Shaping a nanobody against 6-carboxy-5,6,7,8-tetrahydropterin synthase

How does a binder fit a surface where charged side chains, nonpolar groups and exposed backbone lie side by side? This site on 6-carboxy-5,6,7,8-tetrahydropterin synthase from Phycisphaerae bacterium poses that problem to a nanobody. All structures and outcomes described here are computed, not measured.

Target sequence: MYRVNKQFDFQAAHVLSKHPGLCRFPHGHNYKVEITLTAQELDENNMVCDFQALKIILSECLDQLDHSILLNSSDLAGRKSQENNPRCHLFENKDPTSEVLAETIFHFLQDRLGKRIVHSSSGIEYKINPSAKLEKVRLWETPTAWAEYQP

Starting nanobody: DVQLVESGGGLVNPGGSLRLSCAASGRSLSRDIMGWFRQAPGKEREFVVAILSSDDTLDAVSLEGRFTISRDNAKNTVYLQINSLRPEDTAVYYCASMRQSGFYNVYNPELYKYWGQGTLVTVSS

This is the structural model for those sequences.
């Protein structure tokens, strides 16, 4: 079994509307995202997955989250305050905790990898190794604290 | 080929009501966020209301609950009910859709992939 890990960063604010303490107020983090993939067999290029293909796929998700404010769709006060913000993202009936974010990023990646082909903006085609599987997503909220989603 | 077609616009008196329809072809709306936007002359397109794939709805607070969205998946159609019409509601009304994902921004028109050509609502004075 082969394993690869790739890290990415994004910056976002969030509100944990159901939190009993200060996390119910808007506050931000410099998130680090760790992606782990496995494969039983390497592809014809001797890779689990080309890191450039992972970068393209994950950028589709993280570029939206970067420099944004993340809210629970049930948080009416938060939604009213951000109604016209083009960089406000809603999570359906869930506070956007690090756990929820890790799971959301996992499912985005799994769906995109399942399409088996990734195109760069310059027209390069990356074929996804059929043996490659997304193992887990780890999200660092601070340098000392992380949440991880593995199905 | 995906098309969204709005209908039901017209001239109405202040205080009246109007129901707009948006029929879709080439794509099922059942897993989409559907939104209504409007554009008055000389103004930018603004968000009115959206419906999630769960049928939960999100409306613009400034419109004071006068705009209600519903969806009929069997007819692949969404509706906009507009009540207590005012002259400032005069605009071209557009329906739009995007695939719902793990997070979304209903307010940002750039995230909606498919758009109708609009239907004109005119409220006389």
């Amino acid at each position: 079994m082969y394993r690869v890990n790739k890290q990415f960063d994004f910056q976002a604010a969030h509100v944990l509307s159901k939190h009993p303490g200060l996390c119910r107020f808007p506050h931000g983090h410099n998130y680090k995202v760790e992606i782990t993939l496995t494969a039983q067999e390497l592809d014809e290029n001797n890779m689990v997955c080309d890191f450039q293909a992972l970068k393209i796929i994950l950028s589709e998700c993280l570029d939206q989250l970067d420099h944004s404010i993340l809210l629970n769709s049930s948080d009416l006060a938060g939604r009213k305050s951000q109604e016209n913000n083009p960089r406000c993202h809603l999570f359906e009936n869930k506070d956007p905790t690090s756990e929820v974010l890790a799971e959301t990023i996992f499912h985005f990646l799994q769906d995109r990898l399942g399409k088996r082909i990734v195109h760069s903006s310059s027209g390069i085609e990356y074929k996804i190794n059929p043996s490659a599987k997304l193992e887990k997503v780890r999200l660092w909220e601070t340098p000392t604290a992380w949440a991880e989603y593995q199905p | 080929d995906v098309q969204l077609v709005e209908s039901g616009g017209g001239l109405v008196n202040p205080g009246g009501s109007l129901r707009l329809s948006c029929a879709a072809s080439g794509r099922s709306l059942s897993r989409d966020i559907m939104g209504w936007f409007r554009q008055a002359p000389g103004k930018e397109r603004e968000f009115v209301v959206a419906i999630l794939s769960s049928d939960d709805t999100l409306d613009a607070v400034s419109l004071e609950g006068r705009f209600t969205i519903s969806r009929d998946n069997a007819k692949n159609t969404v509706y906009l009910q507009i009540n207590s019409l005012r002259p400032e509601d005069t605009a071209v009304y557009y329906c739009a859709s995007m695939r719902q994902s793990g997070f979304y921004n209903v307010y940002n028109p750039e995230l909606y992939k498919y758009w109708g050509q609009g239907t004109l609502v005119t409220v006389s004075s």

Numbering is sequential along each chain and follows no antibody scheme. In the starting model, the binder's CDR3 loop lies along the target strand from C88 to F91, while CDR2 meets target R79 and E92. Each candidate is made from the best design so far, called the parent, and is compared with it.

Problem: What does Y104->H + Y107->F do in CDR3?

Solution: The candidate underperforms in silico. H104 keeps the tyrosine's backbone hydrogen bond and packing with target L90 but loses contact with target E92. F107 still meets target E83 and adds N84 and L90. The smaller, more polar histidine may cover the strand less well, though either change could be responsible.

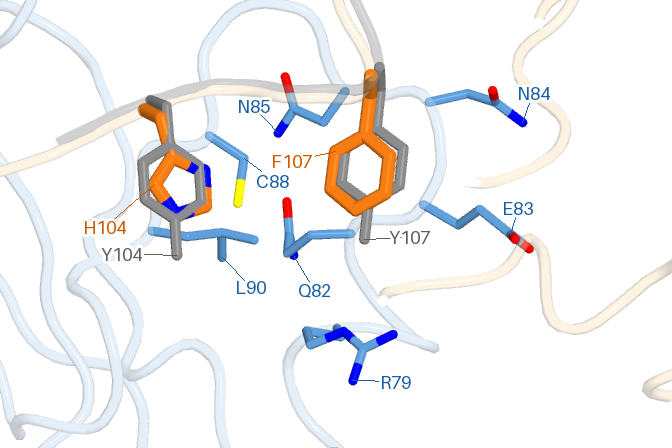
Y104->H + Y107->F near target E83, N84 and L90, with old side chains gray, new ones orange and target residues blue. Only one of the repeated predictions is pictured each time, with dashes for its possible hydrogen bonds; a bond that most other predictions lack is treated as absent in the text.

Problem: How does L52->G + D56->Q fare in CDR2?

Solution: It comes out about level, and the parent stays. Glycine gives up the leucine's contact with target E92. Glutamine removes a negative charge close to that glutamate and hydrogen-bonds to target S73 and N93. A loss and a gain may cancel, or both may be minor.

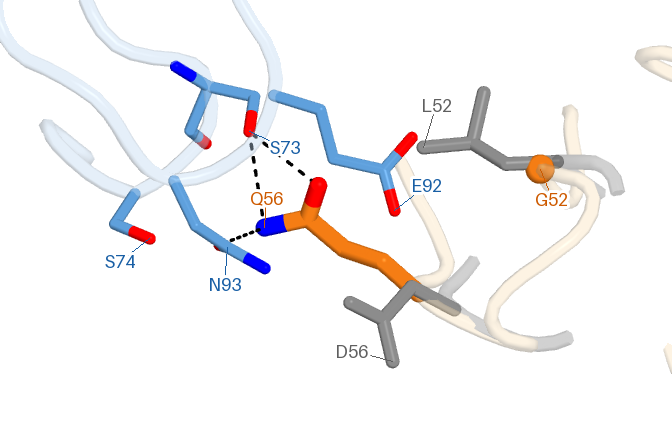
L52->G + D56->Q beside target S73, E92 and N93.

Problem: What about L52->N alone?

Solution: The calculation shows no real preference, so leucine remains. Asparagine only grazes target E92, against which leucine rests, suggesting that this contact contributes little.

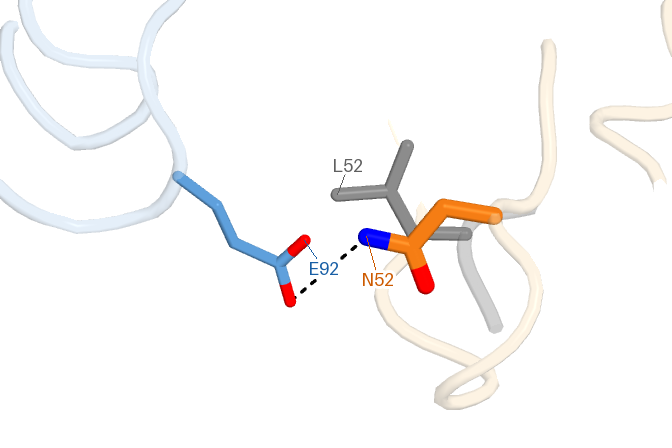
L52->N next to target E92.

Problem: What follows from L58->D in CDR2?

Solution: It is disfavored by the calculation. Aspartate keeps the leucine's contact with target R79 and adds a salt bridge to it, while binder Y107 loses touch with target E83. The ion pair may not repay the cost of stripping water from a carboxylate and giving up nonpolar surface.

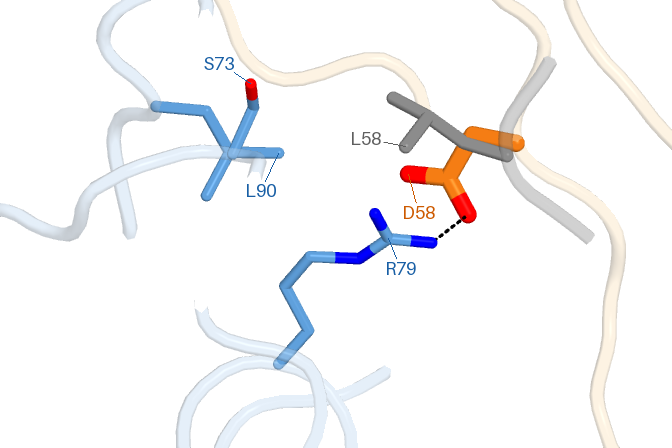
L58->D with target S73, R79 and L90.

Problem: How does the site respond to L52->W + S54->R?

Solution: This pair underperforms by a wide margin in silico. W52 lies against target E92, as leucine does, and adds a hydrogen bond to it. R54 loses the serine's hydrogen bond to that glutamate and finds no lasting partner. Two bulky side chains may be too much for this part of CDR2.

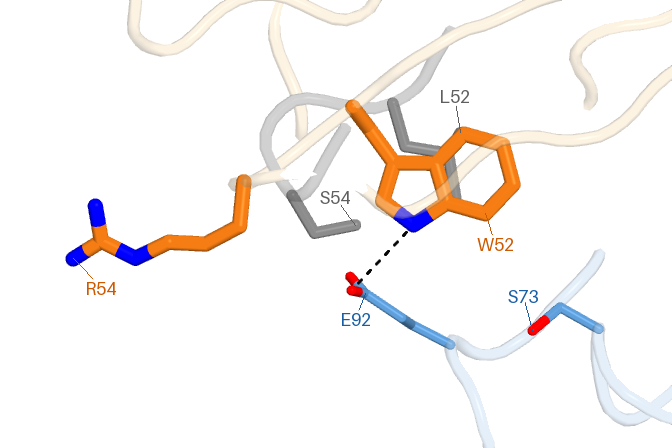
L52->W + S54->R near target S73 and E92.

Problem: What is the effect of Q100->Y + F103->E in CDR3?

Solution: The calculation strongly disfavors it. F103 sits among target C61, Q64, L65, H89, F91 and T104, of which glutamate reaches only T104. Y100 trades the glutamine's hydrogen bond to target E92 for a glancing touch. New contacts appear elsewhere, but binder N105 loses its bond to the target N85 backbone. Placing a charge in a largely nonpolar pocket is a likely cost, although the changes are not tested separately.

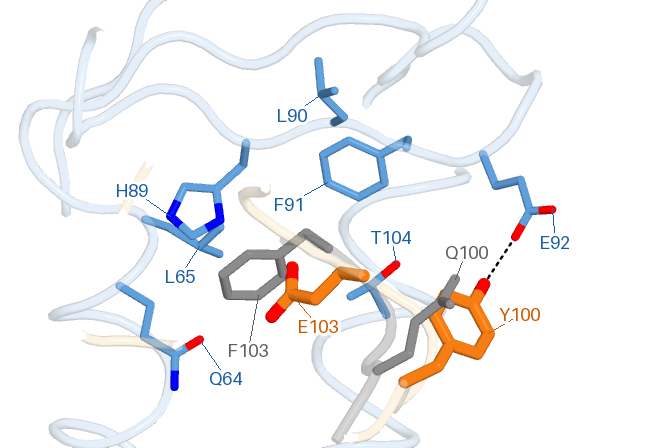
Q100->Y + F103->E among target Q64, L65, H89, F91, E92 and T104.

Problem: What happens with L111->Y, farther along CDR3?

Solution: The candidate outperforms the parent in silico and replaces it. Leucine has no persistent contact with the target, whereas tyrosine reaches target Q64 and H89, which also flank binder F103. The ring may extend that patch, though a new contact alone does not establish the cause.

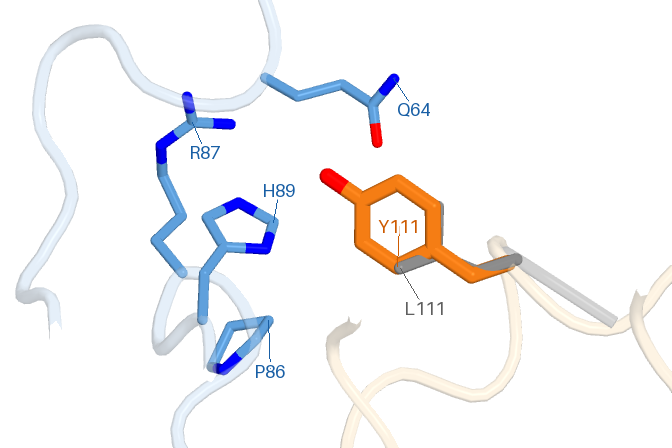
L111->Y beside target Q64 and H89.

Problem: How does N105->W + Y107->L compare with the parent carrying Y111?

Solution: It underperforms severely in silico. In the parent, N105 hydrogen-bonds to the target backbone at N85, P86 and C88, and Y107 leans on target E83, N84 and C88. The candidate cannot be placed reliably on the target, so its contacts are unknown. Tryptophan probably cannot reproduce the small amide's bonding, and leucine may add to the loss.

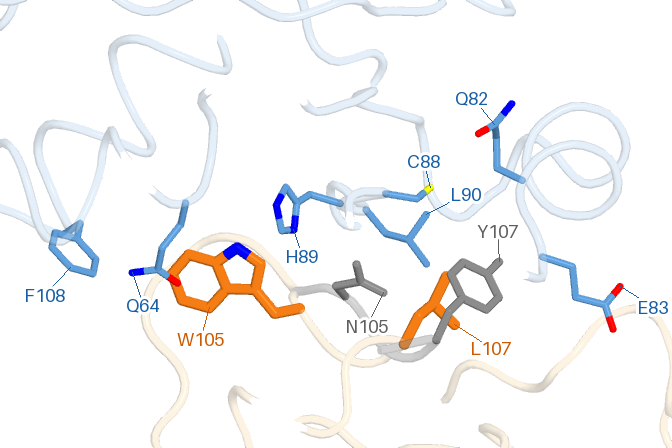
N105->W + Y107->L with target E83, C88, H89 and L90.

Problem: What comes of L29->I + Y104->F?

Solution: The pair is favored by the calculation and becomes the parent. Position 29, in CDR1, has no stable target contact with either side chain. F104 keeps the tyrosine's backbone hydrogen bond with target L90 and its packing against L90 and E92. These unchanged contacts do not explain the gain.

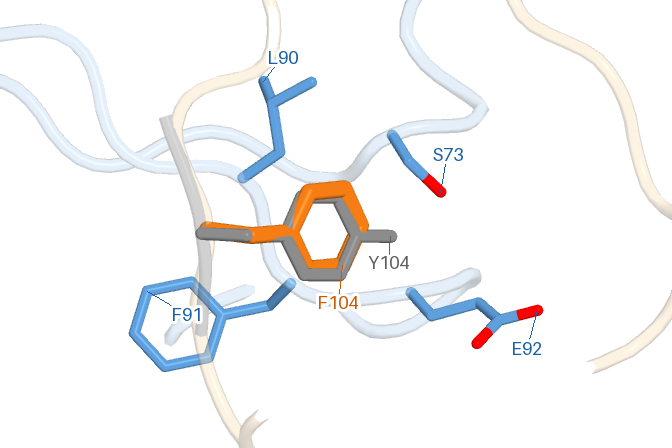
Y104->F against target L90, F91 and E92.

Problem: Where does D56->R + Q100->N leave the design?

Solution: It is heavily disfavored by the calculation. D56, although near the like charge of target E92, hydrogen-bonds to target N93 in this parent, and arginine merely brushes both. N100, a methylene shorter than glutamine, loses the hydrogen bond to target E92. The lost bonds plausibly outweigh any relief of repulsion.

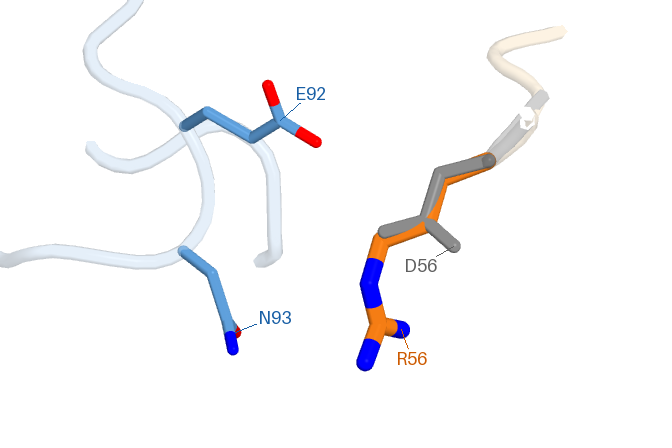
D56->R near target E92 and N93.

Problem: What does L52->I + Y107->F bring?

Solution: In silico, it underperforms the parent. I52 touches target E92 just as leucine does. F107 keeps target E83 but exchanges N84 for C88 and L90, and binder N105 loses its bond to the target N85 backbone. The tyrosine hydroxyl may help position the loop, though isoleucine could share the blame.

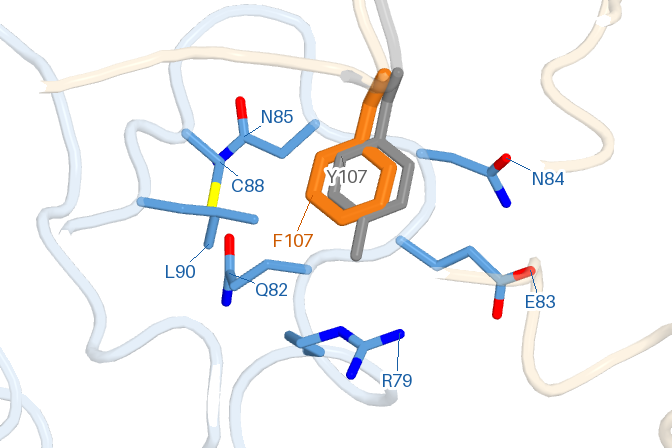
Y107->F among target E83, N84, C88 and L90.

Problem: What happens when Y111->A removes the ring?

Solution: The computed outcome is about the same, and Y111 stays. Alanine loses the contacts with target Q64 and H89, so they appear dispensable in this parent despite the earlier gain.

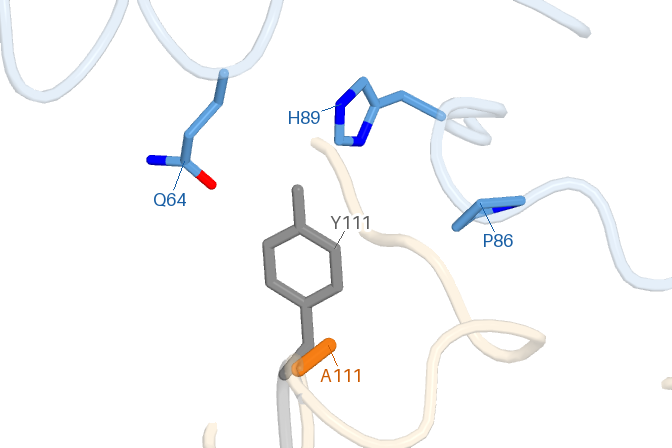
Y111->A near target Q64, P86 and H89.

Problem: And with a branched side chain, Y111->I?

Solution: Again the candidate is roughly level in silico, leaving the parent in place. Isoleucine also misses target Q64 and H89, and binder N108 loses its hydrogen bond to the target P86 backbone. Position 111 looks tolerant, and the contacts leave tyrosine's advantage over leucine unexplained.

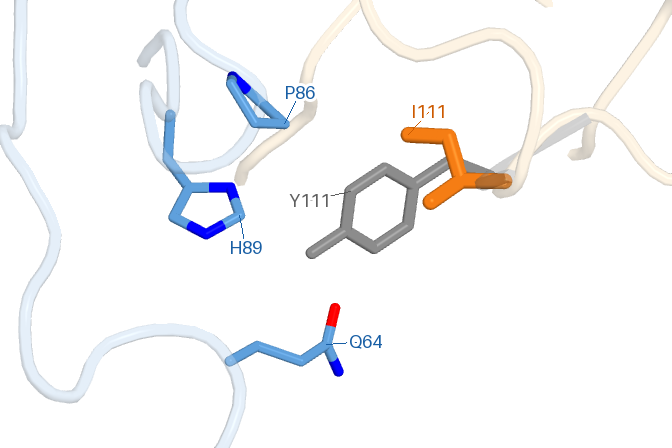
Y111->I with target Q64, P86 and H89.

Problem: How does L52->K fare opposite target E92?

Solution: It underperforms sharply in silico. Lysine retains the leucine's contact with E92 and forms a salt bridge there, but binder N105 loses its bond to the target N85 backbone. Since asparagine is tolerated at 52, the trouble probably lies in lysine's length or the cost of partly burying its charge.

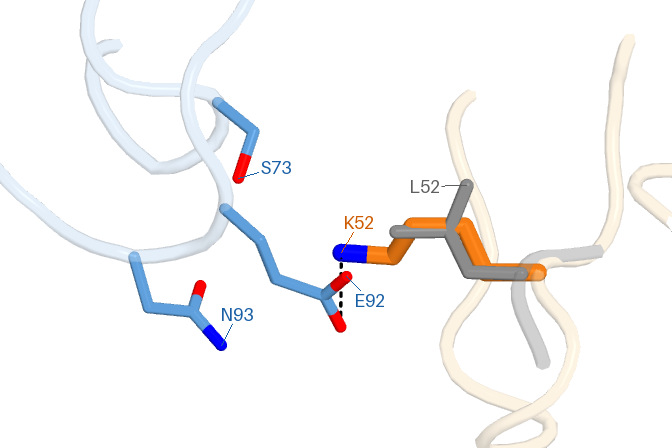
L52->K beside target S73, E92 and N93.

Problem: What does Y107->L do by itself?

Solution: The calculation disfavors it. Leucine keeps the contact with target E83 but not N84. Binder N105 loses its hydrogen bond to target N85 and its packing against C88, and binder N108 no longer rests on target P86. The tyrosine thus seems to support its neighbors in the loop.

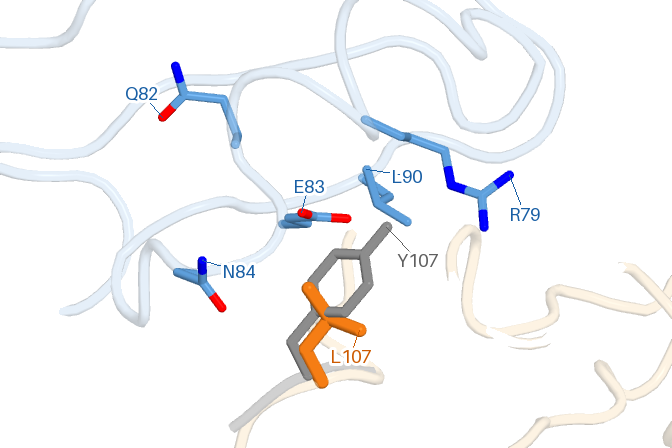
Y107->L near target E83, N84 and L90.

Problem: What results from the reversal F104->Y?

Solution: The candidate underperforms in silico, so F104 stays. Both rings meet target L90 and E92, and both residues make the same backbone bond. Because I29 is retained, this comparison isolates a preference for phenylalanine. One possible reason is that the hydroxyl sheds water without gaining a bonding partner.

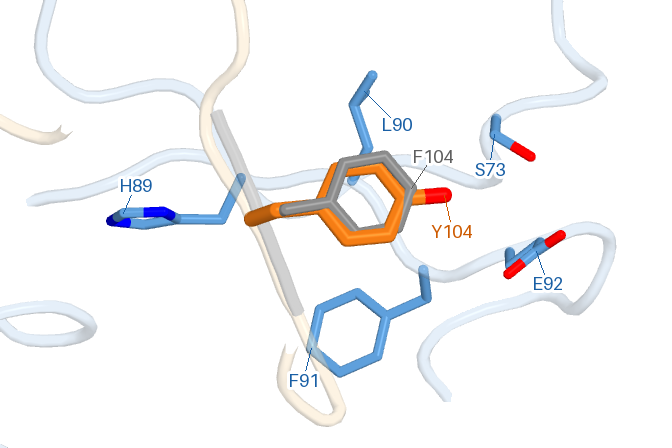
F104->Y against target L90, F91 and E92.

Problem: How does S54->N + L58->F play out in CDR2?

Solution: It is strongly disfavored by the calculation. N54 preserves the serine's hydrogen bond to target E92, while F58 keeps target R79 and swaps S73 for L90. Nearby, binder D59 loses its backbone hydrogen bond to target R79, V61 its contact with target K80, and S62 its hydrogen bond to target E83. The larger side chains may displace this whole stretch.

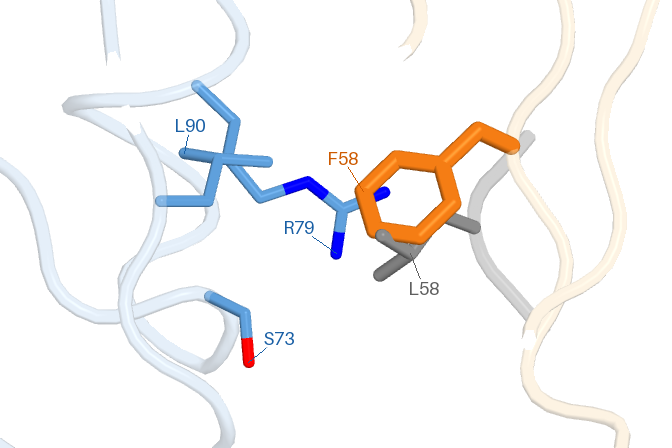
L58->F with target S73, R79 and L90.

The best design overall carries L29->I + Y104->F + L111->Y. It far outperforms the starting nanobody in silico, and its interface is predicted with confidence.

Final nanobody: DVQLVESGGGLVNPGGSLRLSCAASGRSISRDIMGWFRQAPGKEREFVVAILSSDDTLDAVSLEGRFTISRDNAKNTVYLQINSLRPEDTAVYYCASMRQSGFFNVYNPEYYKYWGQGTLVTVSS

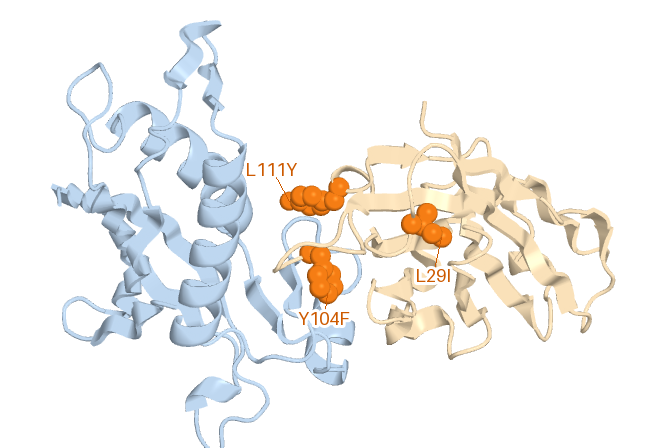
The final complex, with the target pale blue, the binder pale orange and the side chains that differ from the start as orange spheres.

What, then, does this target want from a binder? The predictions favor a CDR3 that combines aromatic packing with hydrogen bonds to the target backbone. Binder F103 occupies the largely nonpolar pocket around target L65 and F91, and position 104 pairs with target L90, with phenylalanine preferred to tyrosine. The small amide of N105 bonds to the backbone of target N85, P86 and C88, apparently helped by tyrosine at binder position 107. Position 111 accepts tyrosine, alanine or isoleucine, and I29 has no demonstrated benefit of its own.

Around target E92, the predictions favor keeping the binder's neutral hydrogen-bond donors S54 and Q100 and a modest, uncharged residue at 52, along with leucine at 58 against target R79. The evidence for binder positions 54, 100, 103 and 105 comes only from paired changes and is less certain. The calculation argues against extra bulk in CDR2, a charge at 103 and a large ring at 105. It also cautions against simple charge matching, since both candidates that gain a salt bridge lose a contact elsewhere and underperform in silico.